# Mutating a helical minibinder against a VOC family protein

The binder covered a stretch of β-strands and flanking loops on its target, a VOC family protein. On this surface, aromatic side chains and histidines lay among acidic residues. The starting design, 73 residues in three helices, laid helix 2 across the strands, while helices 1 and 3 met the loops.

Target sequence: MTTGFDHLYVETHDWVAALAFWARLGFQLEYDTGHQSGALRHPQGGPTVFLAQQSLEDPLATEVYLGALPDYEIPAGVHVVSPFVESHWGTKVAIIQDPDGHRYRIQAPTE

Starting binder sequence: DRDEKAIERAKRLFERIYKMLRDNGKKDASDIRRMLNRFVFFFYRYPNHDSRIMLKKLIDTIYGVLDYIEKRR

Folding the sequences together gives this model.
Amino acid sequence: MTTGFDHLYVETHDWVAALAFWARLGFQLEYDTGHQSGALRHPQGGPTVFLAQQSLEDPLATEVYLGALPDYEIPAGVHVVSPFVESHWGTKVAIIQDPDGHRYRIQAPTE
Amino acid sequence: DRDEKAIERAKRLFERIYKMLRDNGKKDASDIRRMLNRFVFFFYRYPNHDSRIMLKKLIDTIYGVLDYIEKRR
Repeated sequence: MTTGFDHLYVETHDWVAALAFWARLGFQLEYDTGHQSGALRHPQGGPTVFLAQQSLEDPLATEVYLGALPDYEIPAGVHVVSPFVESHWGTKVAIIQDPDGHRYRIQAPTE
Repeated sequence: DRDEKAIERAKRLFERIYKMLRDNGKKDASDIRRMLNRFVFFFYRYPNHDSRIMLKKLIDTIYGVLDYIEKRR
């Protein structure tokens, strides 16, 4: 079973403008990498938004992450776009797709 | 132990970043930035022992190289 929503990963071409947008919606910057990326939280709750600037030359991603325990297996009947693969940051991540074609990522610890 | 695993993951990541810069230069800079942002986010979210602090200087240096390559104004 998944553990629910883990975080949102949101890319921007303009870190300052994106921060201002999220601040107007009540989000607070909890962690600043110092490199035009960081973690936002709303004081009323909900998952973390990780906001990261990317080059103007690149299309921007918005990714919804679900959480899972290390022994989680994707149930039969779920459309799997990518099975669990080790991420560069020490977790494993799979990609699933709902009946309308919306993709969601599932992230779990490797152990 | 977890510190040894975290250090080993960091070494593999940094070796991969080095090869990407050597082989493709700025073509891969955006992908490297994505990898580095995600790696740093997980240190923030899952506080580790001193390995995060030990690696911070190198991480900041890599960000600086990426900023130079991309030359945003």

Nothing was measured in the laboratory: structures and outcomes alike were computed. Each candidate was made from the best design so far, the incumbent, and compared with it. Mutations always refer to the binder.

## K5R and R34S

K5 in helix 1 formed a salt bridge with target E111, while R34 in helix 2 paired with target E11 and contacted Q54 and the P59 backbone. Mutating both left computed binding about level, so the starting design stayed. R5 had no steady partner, and S34 hydrogen-bonded to target Q54. The salt bridges may have been dispensable, or offset by new packing elsewhere.

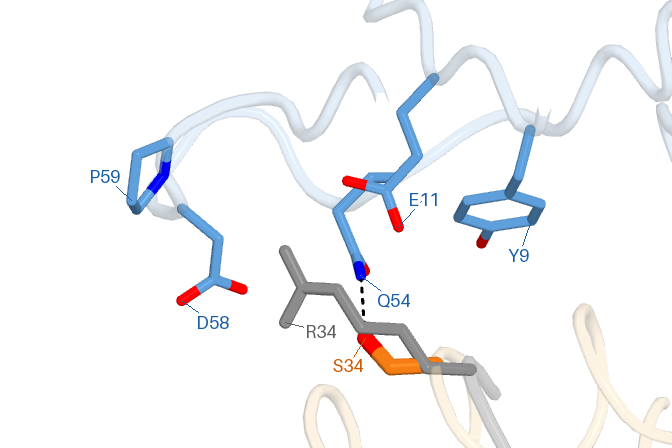
R34S near target E11 and Q54, with the old side chain gray, the new one orange and target residues blue. Only one of the repeated predictions is pictured each time, with dashes for its possible hydrogen bonds; the text goes by what most predictions agree on, which may be fewer bonds.

## R52F

R52 in helix 3 had no lasting contact with the target. The predicted effect of phenylalanine was neutral, and it was not kept. The ring only grazed target Y31, probably burying too little surface to matter.

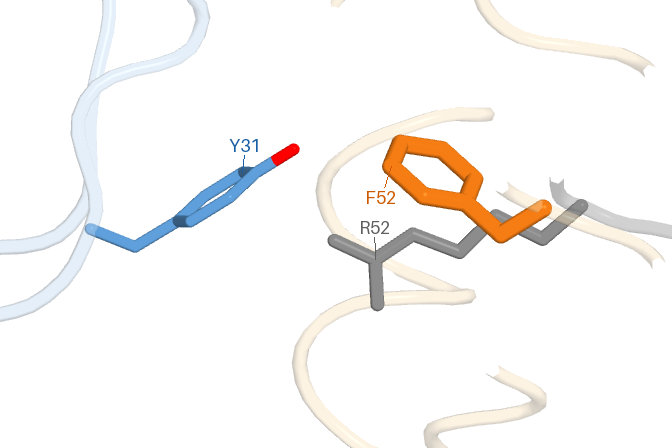
R52F beside target Y31.

## R38K

R38 in helix 2 hydrogen-bonded to target H7 and Y65 and lay against Y9 and W89. Lysine brought a predicted gain, making this candidate the incumbent. K38 gave up the H7 bond, kept the other contacts and formed a salt bridge with target E63. Its shorter side chain plausibly placed the charge better for that carboxylate.

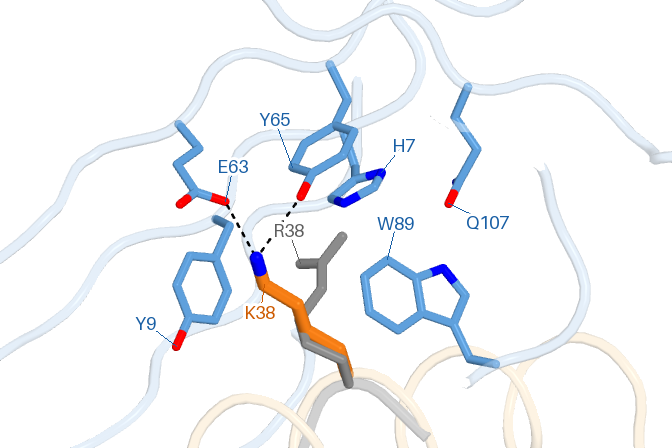
R38K among target H7, Y9, E63, Y65 and W89.

## F41Y and D60R

F41 in helix 2 nestled against target H7, T48 and F50, and D60 in helix 3 hydrogen-bonded to target H35. The pair was computed to be unfavorable and was dropped. Y41 added hydrogen bonds to target D6 and H7, while R60 scarcely reached H35. Burying a hydroxyl or losing the histidine bond could each have cost more than the new bonds repaid.

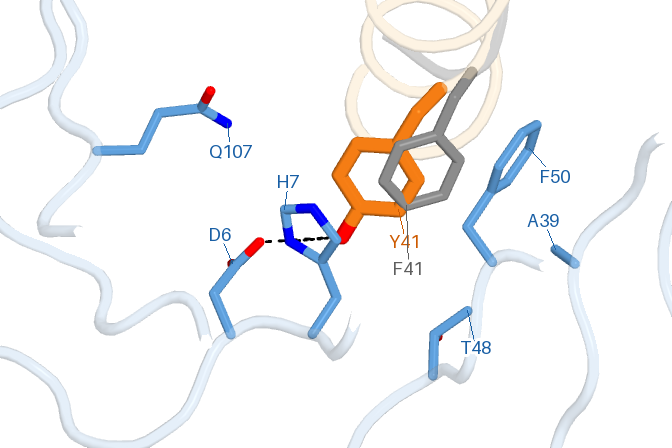
F41Y among target D6, H7, T48 and F50.

## S30A and V40R

In helix 2, S30 hydrogen-bonded to target Q54 and D58, and V40 rested on target Y31 and T33. Predicted affinity decreased sharply, and the incumbent stood. The candidate could not be placed reliably on the target, leaving its contacts unknown. A bulky, charged arginine may have fitted poorly, though removing the serine hydroxyl could also have contributed.

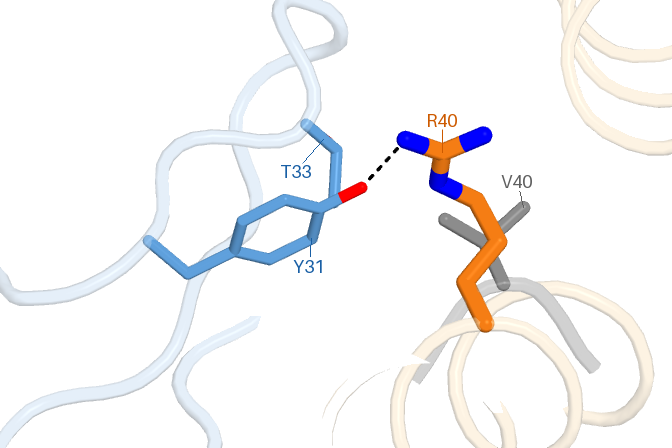
V40R with target Y31 and T33.

## N37D and V40S

N37 in helix 2 hydrogen-bonded to target S37 and touched F50 and A52, while V40 still lay on target Y31 and T33. Computed binding went up, and both mutations were carried forward. D37 kept the S37 and F50 contacts, S40 only brushed the valine's partners, and binder K56 bonded to the target T33 backbone. A stronger hydrogen-bond acceptor or a smaller side chain may have seated the helix better.

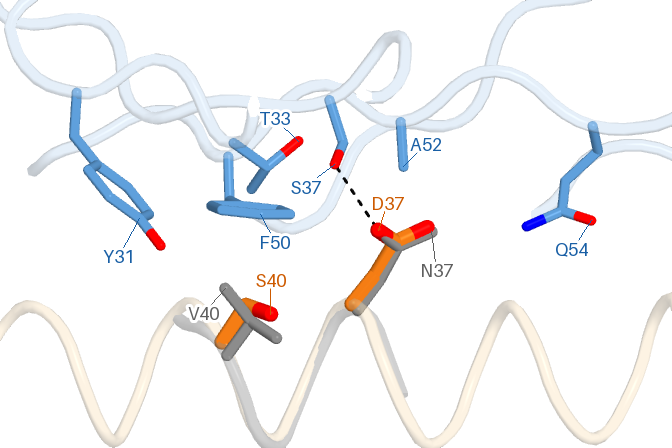
N37D and V40S near target Y31, T33, S37 and F50.

## R33T

R33 in helix 2 made only glancing contact with target H35, Q53 and Q54. Threonine caused a large predicted loss and was discarded. T33 still skimmed both glutamines, and binder F41 lost contact with target A39, changes that hardly explained so much. Threonine's β-branching may have weakened the helix.

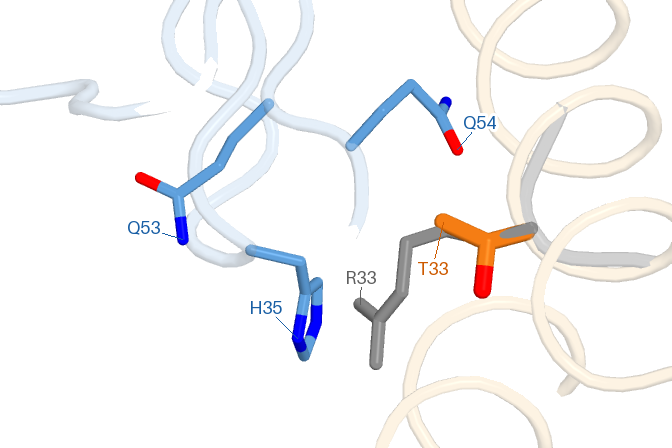
R33T near target H35, Q53 and Q54.

## R16I

R16 in helix 1 leaned on target H88. With isoleucine, predicted affinity was essentially unchanged, and the incumbent remained. I16 covered the same histidine, suggesting that this contact depended more on nonpolar surface than on charge.

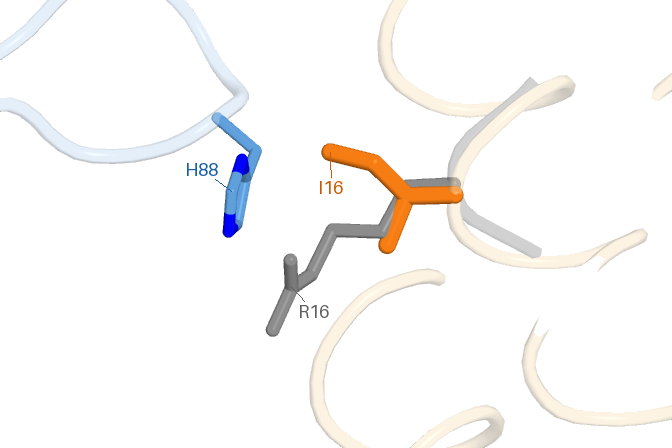
R16I beside target H88.

## F42W and T61A

F42 in helix 2 lay against target W89 and T91, whereas T61 in helix 3 had no steady target partner. The predicted effect was positive, and both mutations entered the incumbent. W42 touched only W89, and A61 stayed off the interface. Elsewhere, binder R9, R34 and Y63 gained contacts with target G90, D58 and T33, respectively. Either mutation might have adjusted how the helices sat.

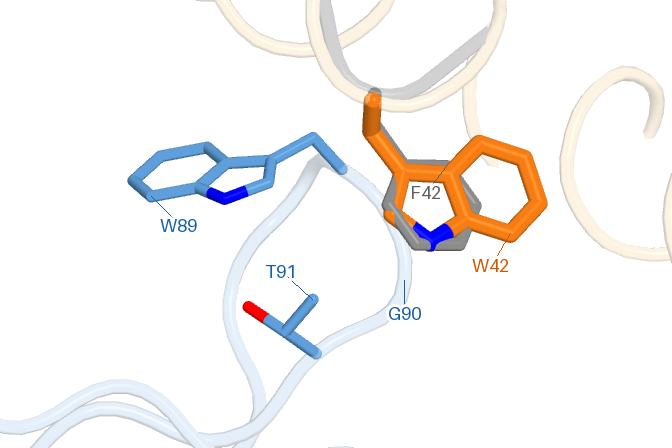
F42W near target W89, G90 and T91.

## R33K

R33 still lightly touched target H35, Q53 and Q54. With lysine, computed binding went down, so arginine stayed. K33 hydrogen-bonded to the backbones of H35 and Q53, but binder R34, Y63 and D67 lost contacts with target D58, T33 and H35, respectively. Positive charge alone apparently could not replace arginine, and the new bonds may have shifted the binder.

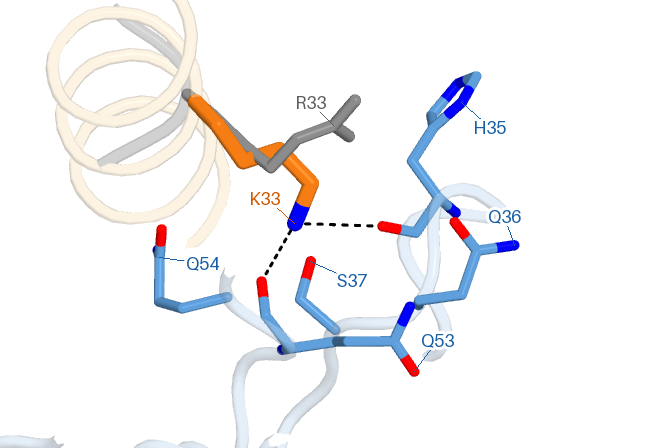
R33K near target H35, Q53 and Q54.

## Y44L and G64Q

Y44 in helix 2 rested against target Y31, and G64 in helix 3 made no regular target contact. This candidate gave a predicted loss and was set aside. L44 hardly reached Y31, Q64 found no partner, and binder R45 lost its salt bridge with target D6. Removing the aromatic ring was a plausible cause, although G64Q was never tested alone.

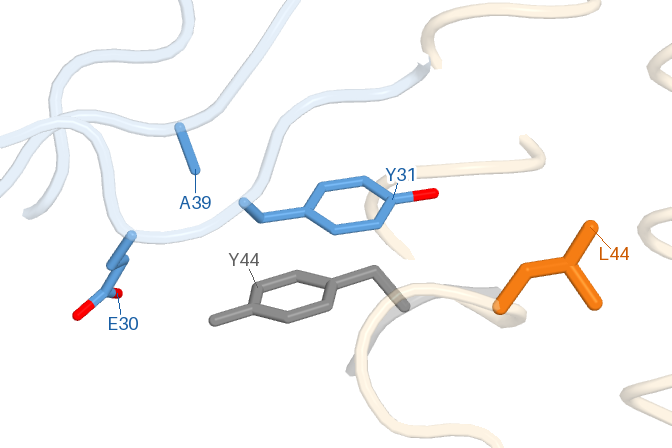
Y44L near target E30, Y31 and A39.

## R34Q and F39M

In helix 2, R34 formed salt bridges with target E11 and D58 and touched Q54, while F39 lay on target W89. The mutations were computed to be strongly unfavorable, and neither was kept. Q34 held just a hydrogen bond to E11, and M39 still met W89. The earlier tolerance of R34S cast suspicion on losing the ring at 39, but that comparison involved a different incumbent.

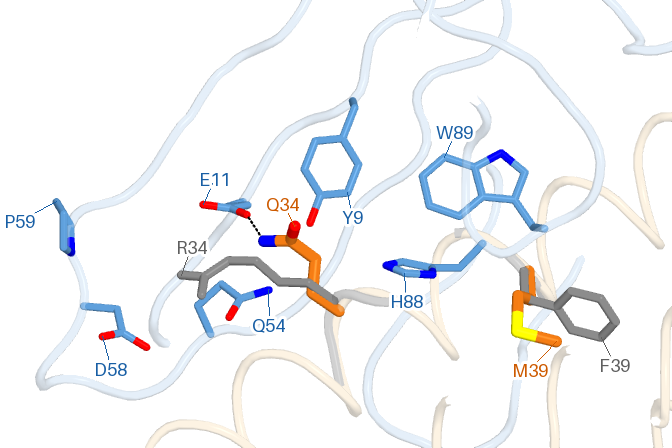
R34Q and F39M with target E11, D58 and W89.

## K5E and R9K

In helix 1, K5 paired with target E111, and R9 lay against target G90 and bonded to its backbone. Computed binding barely moved, leaving the incumbent in place. E5 lost the salt bridge, while K9 kept the G90 contacts and bonded to target T110. The changes may have cancelled, or each may have mattered little.

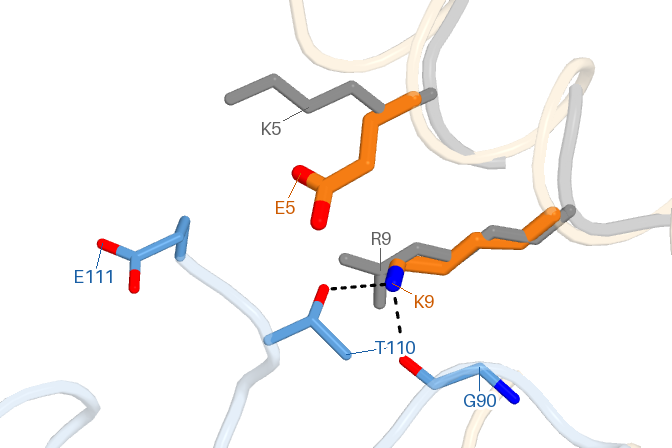
R9K and K5E near target G90, T110 and E111.

## D37P and R72A

D37 contacted target S37 and F50, while R72, in the binder's terminal loop, hydrogen-bonded to target Q36 and the Q53 backbone. A large predicted loss ruled this candidate out. P37 touched only target A52, and A72 had no steady contact. Proline lacks a backbone NH and probably distorted helix 2, though the lost side-chain bonds at either position could also have mattered.

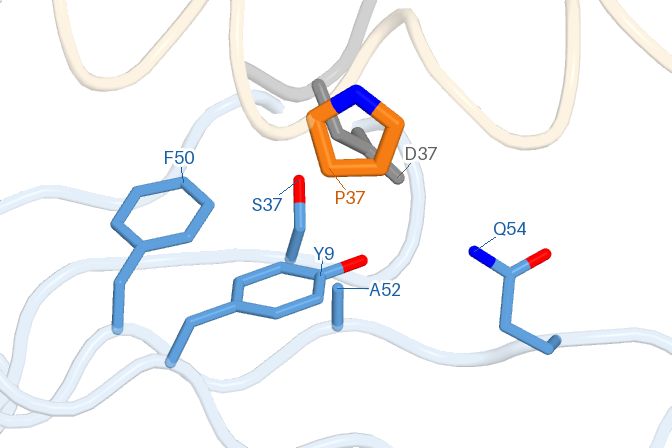
D37P near target S37, F50 and A52.

## L21W

L21 in helix 1 made no persistent contact with the target. The predicted effect of tryptophan was strongly negative, and leucine was retained. W21 also stayed off the target, yet contacts made by binder R9, R34 and Y63 changed. The large ring may have disturbed the binder's own packing and so altered the interface indirectly.

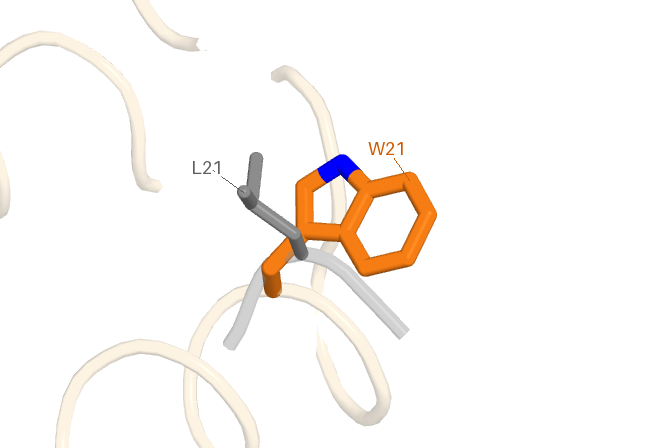
L21W, with no target residue close enough to be drawn.

## Y44W and K56N

Y44 lay on target Y31, and K56 in helix 3 bonded to the target T33 backbone. Predicted affinity increased, and this candidate became the incumbent. W44 spread across target E30, Y31 and A39, while N56 had no stable partner. The broader ring was the likelier cause, consistent with the predicted loss in the leucine candidate, although neither mutation was isolated.

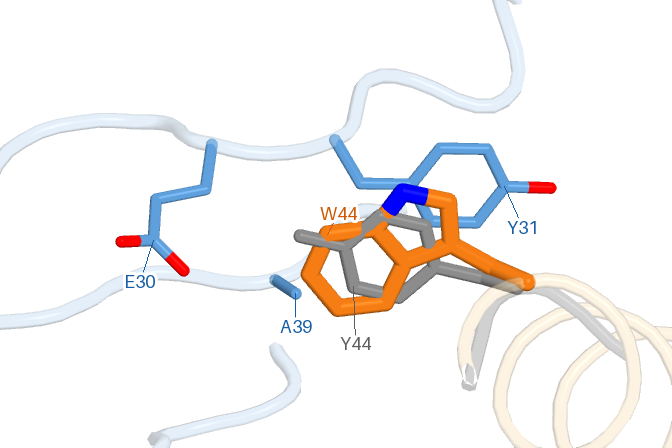
Y44W with target E30, Y31 and A39.

## R33K and W42R

R33 grazed target H35 and Q53, and W42 rested on target W89. Computed binding went down, and the incumbent held. K33 again bonded to the H35 and Q53 backbones, while R42 contacted target W89 and T91 and bonded to the W89 backbone. Because R33K alone had given a predicted loss, W42R could not be assigned the blame.

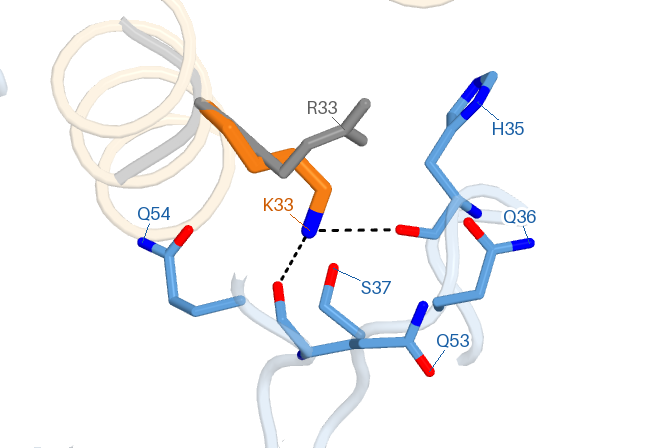
R33K beside target H35, Q36 and Q53.

## The resulting design

The best design overall carried N37D, R38K, V40S, F42W, Y44W, K56N and T61A. It showed a large predicted gain over the start, with a confidently modelled interface.

Final binder sequence: DRDEKAIERAKRLFERIYKMLRDNGKKDASDIRRMLDKFSFWFWRYPNHDSRIMLNKLIDAIYGVLDYIEKRR

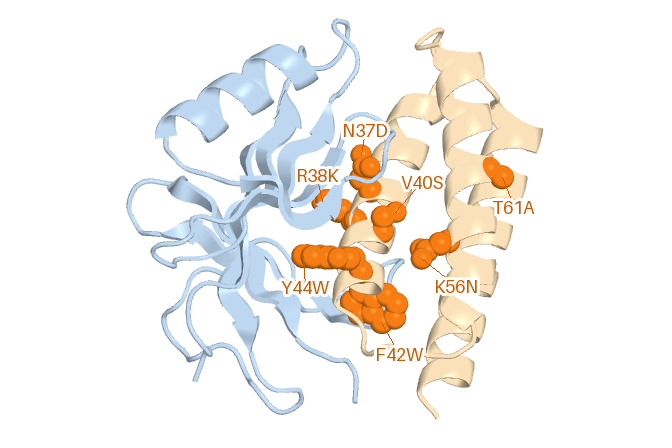
The whole final complex, with the target pale blue, the binder pale orange and side chains that differ from the start as orange spheres.

## What the target wants from a binder

The predictions favored an interface carried by helix 2, with aromatic side chains on three target patches: F41 on H7, T48 and F50; F39 and W42 on W89; and W44 on E30, Y31 and A39. They also favored lysine at 38 facing target E63, the only predicted gain traced to a single mutation. Aspartate at 37 and a small serine at 40 were favored as a pair, and arginine at 33 was preferred despite its sparse contacts.

Around this center, binder R34 and R45 paired with target E11 and D6, S30 bonded to target Q54 and D58, and D60 and D67 bonded to target H35. Binder positions 5, 9 and 16 tolerated the changes tried.

The predictions disfavored threonine or lysine at 33 and tryptophan at 21. With less certainty, since each came with another mutation, they argued against proline at 37, arginine at 40, tyrosine at 41 and losing the rings at 39 or 44. Extra hydrogen bonds were no guarantee of a predicted gain, particularly when other contacts were given up.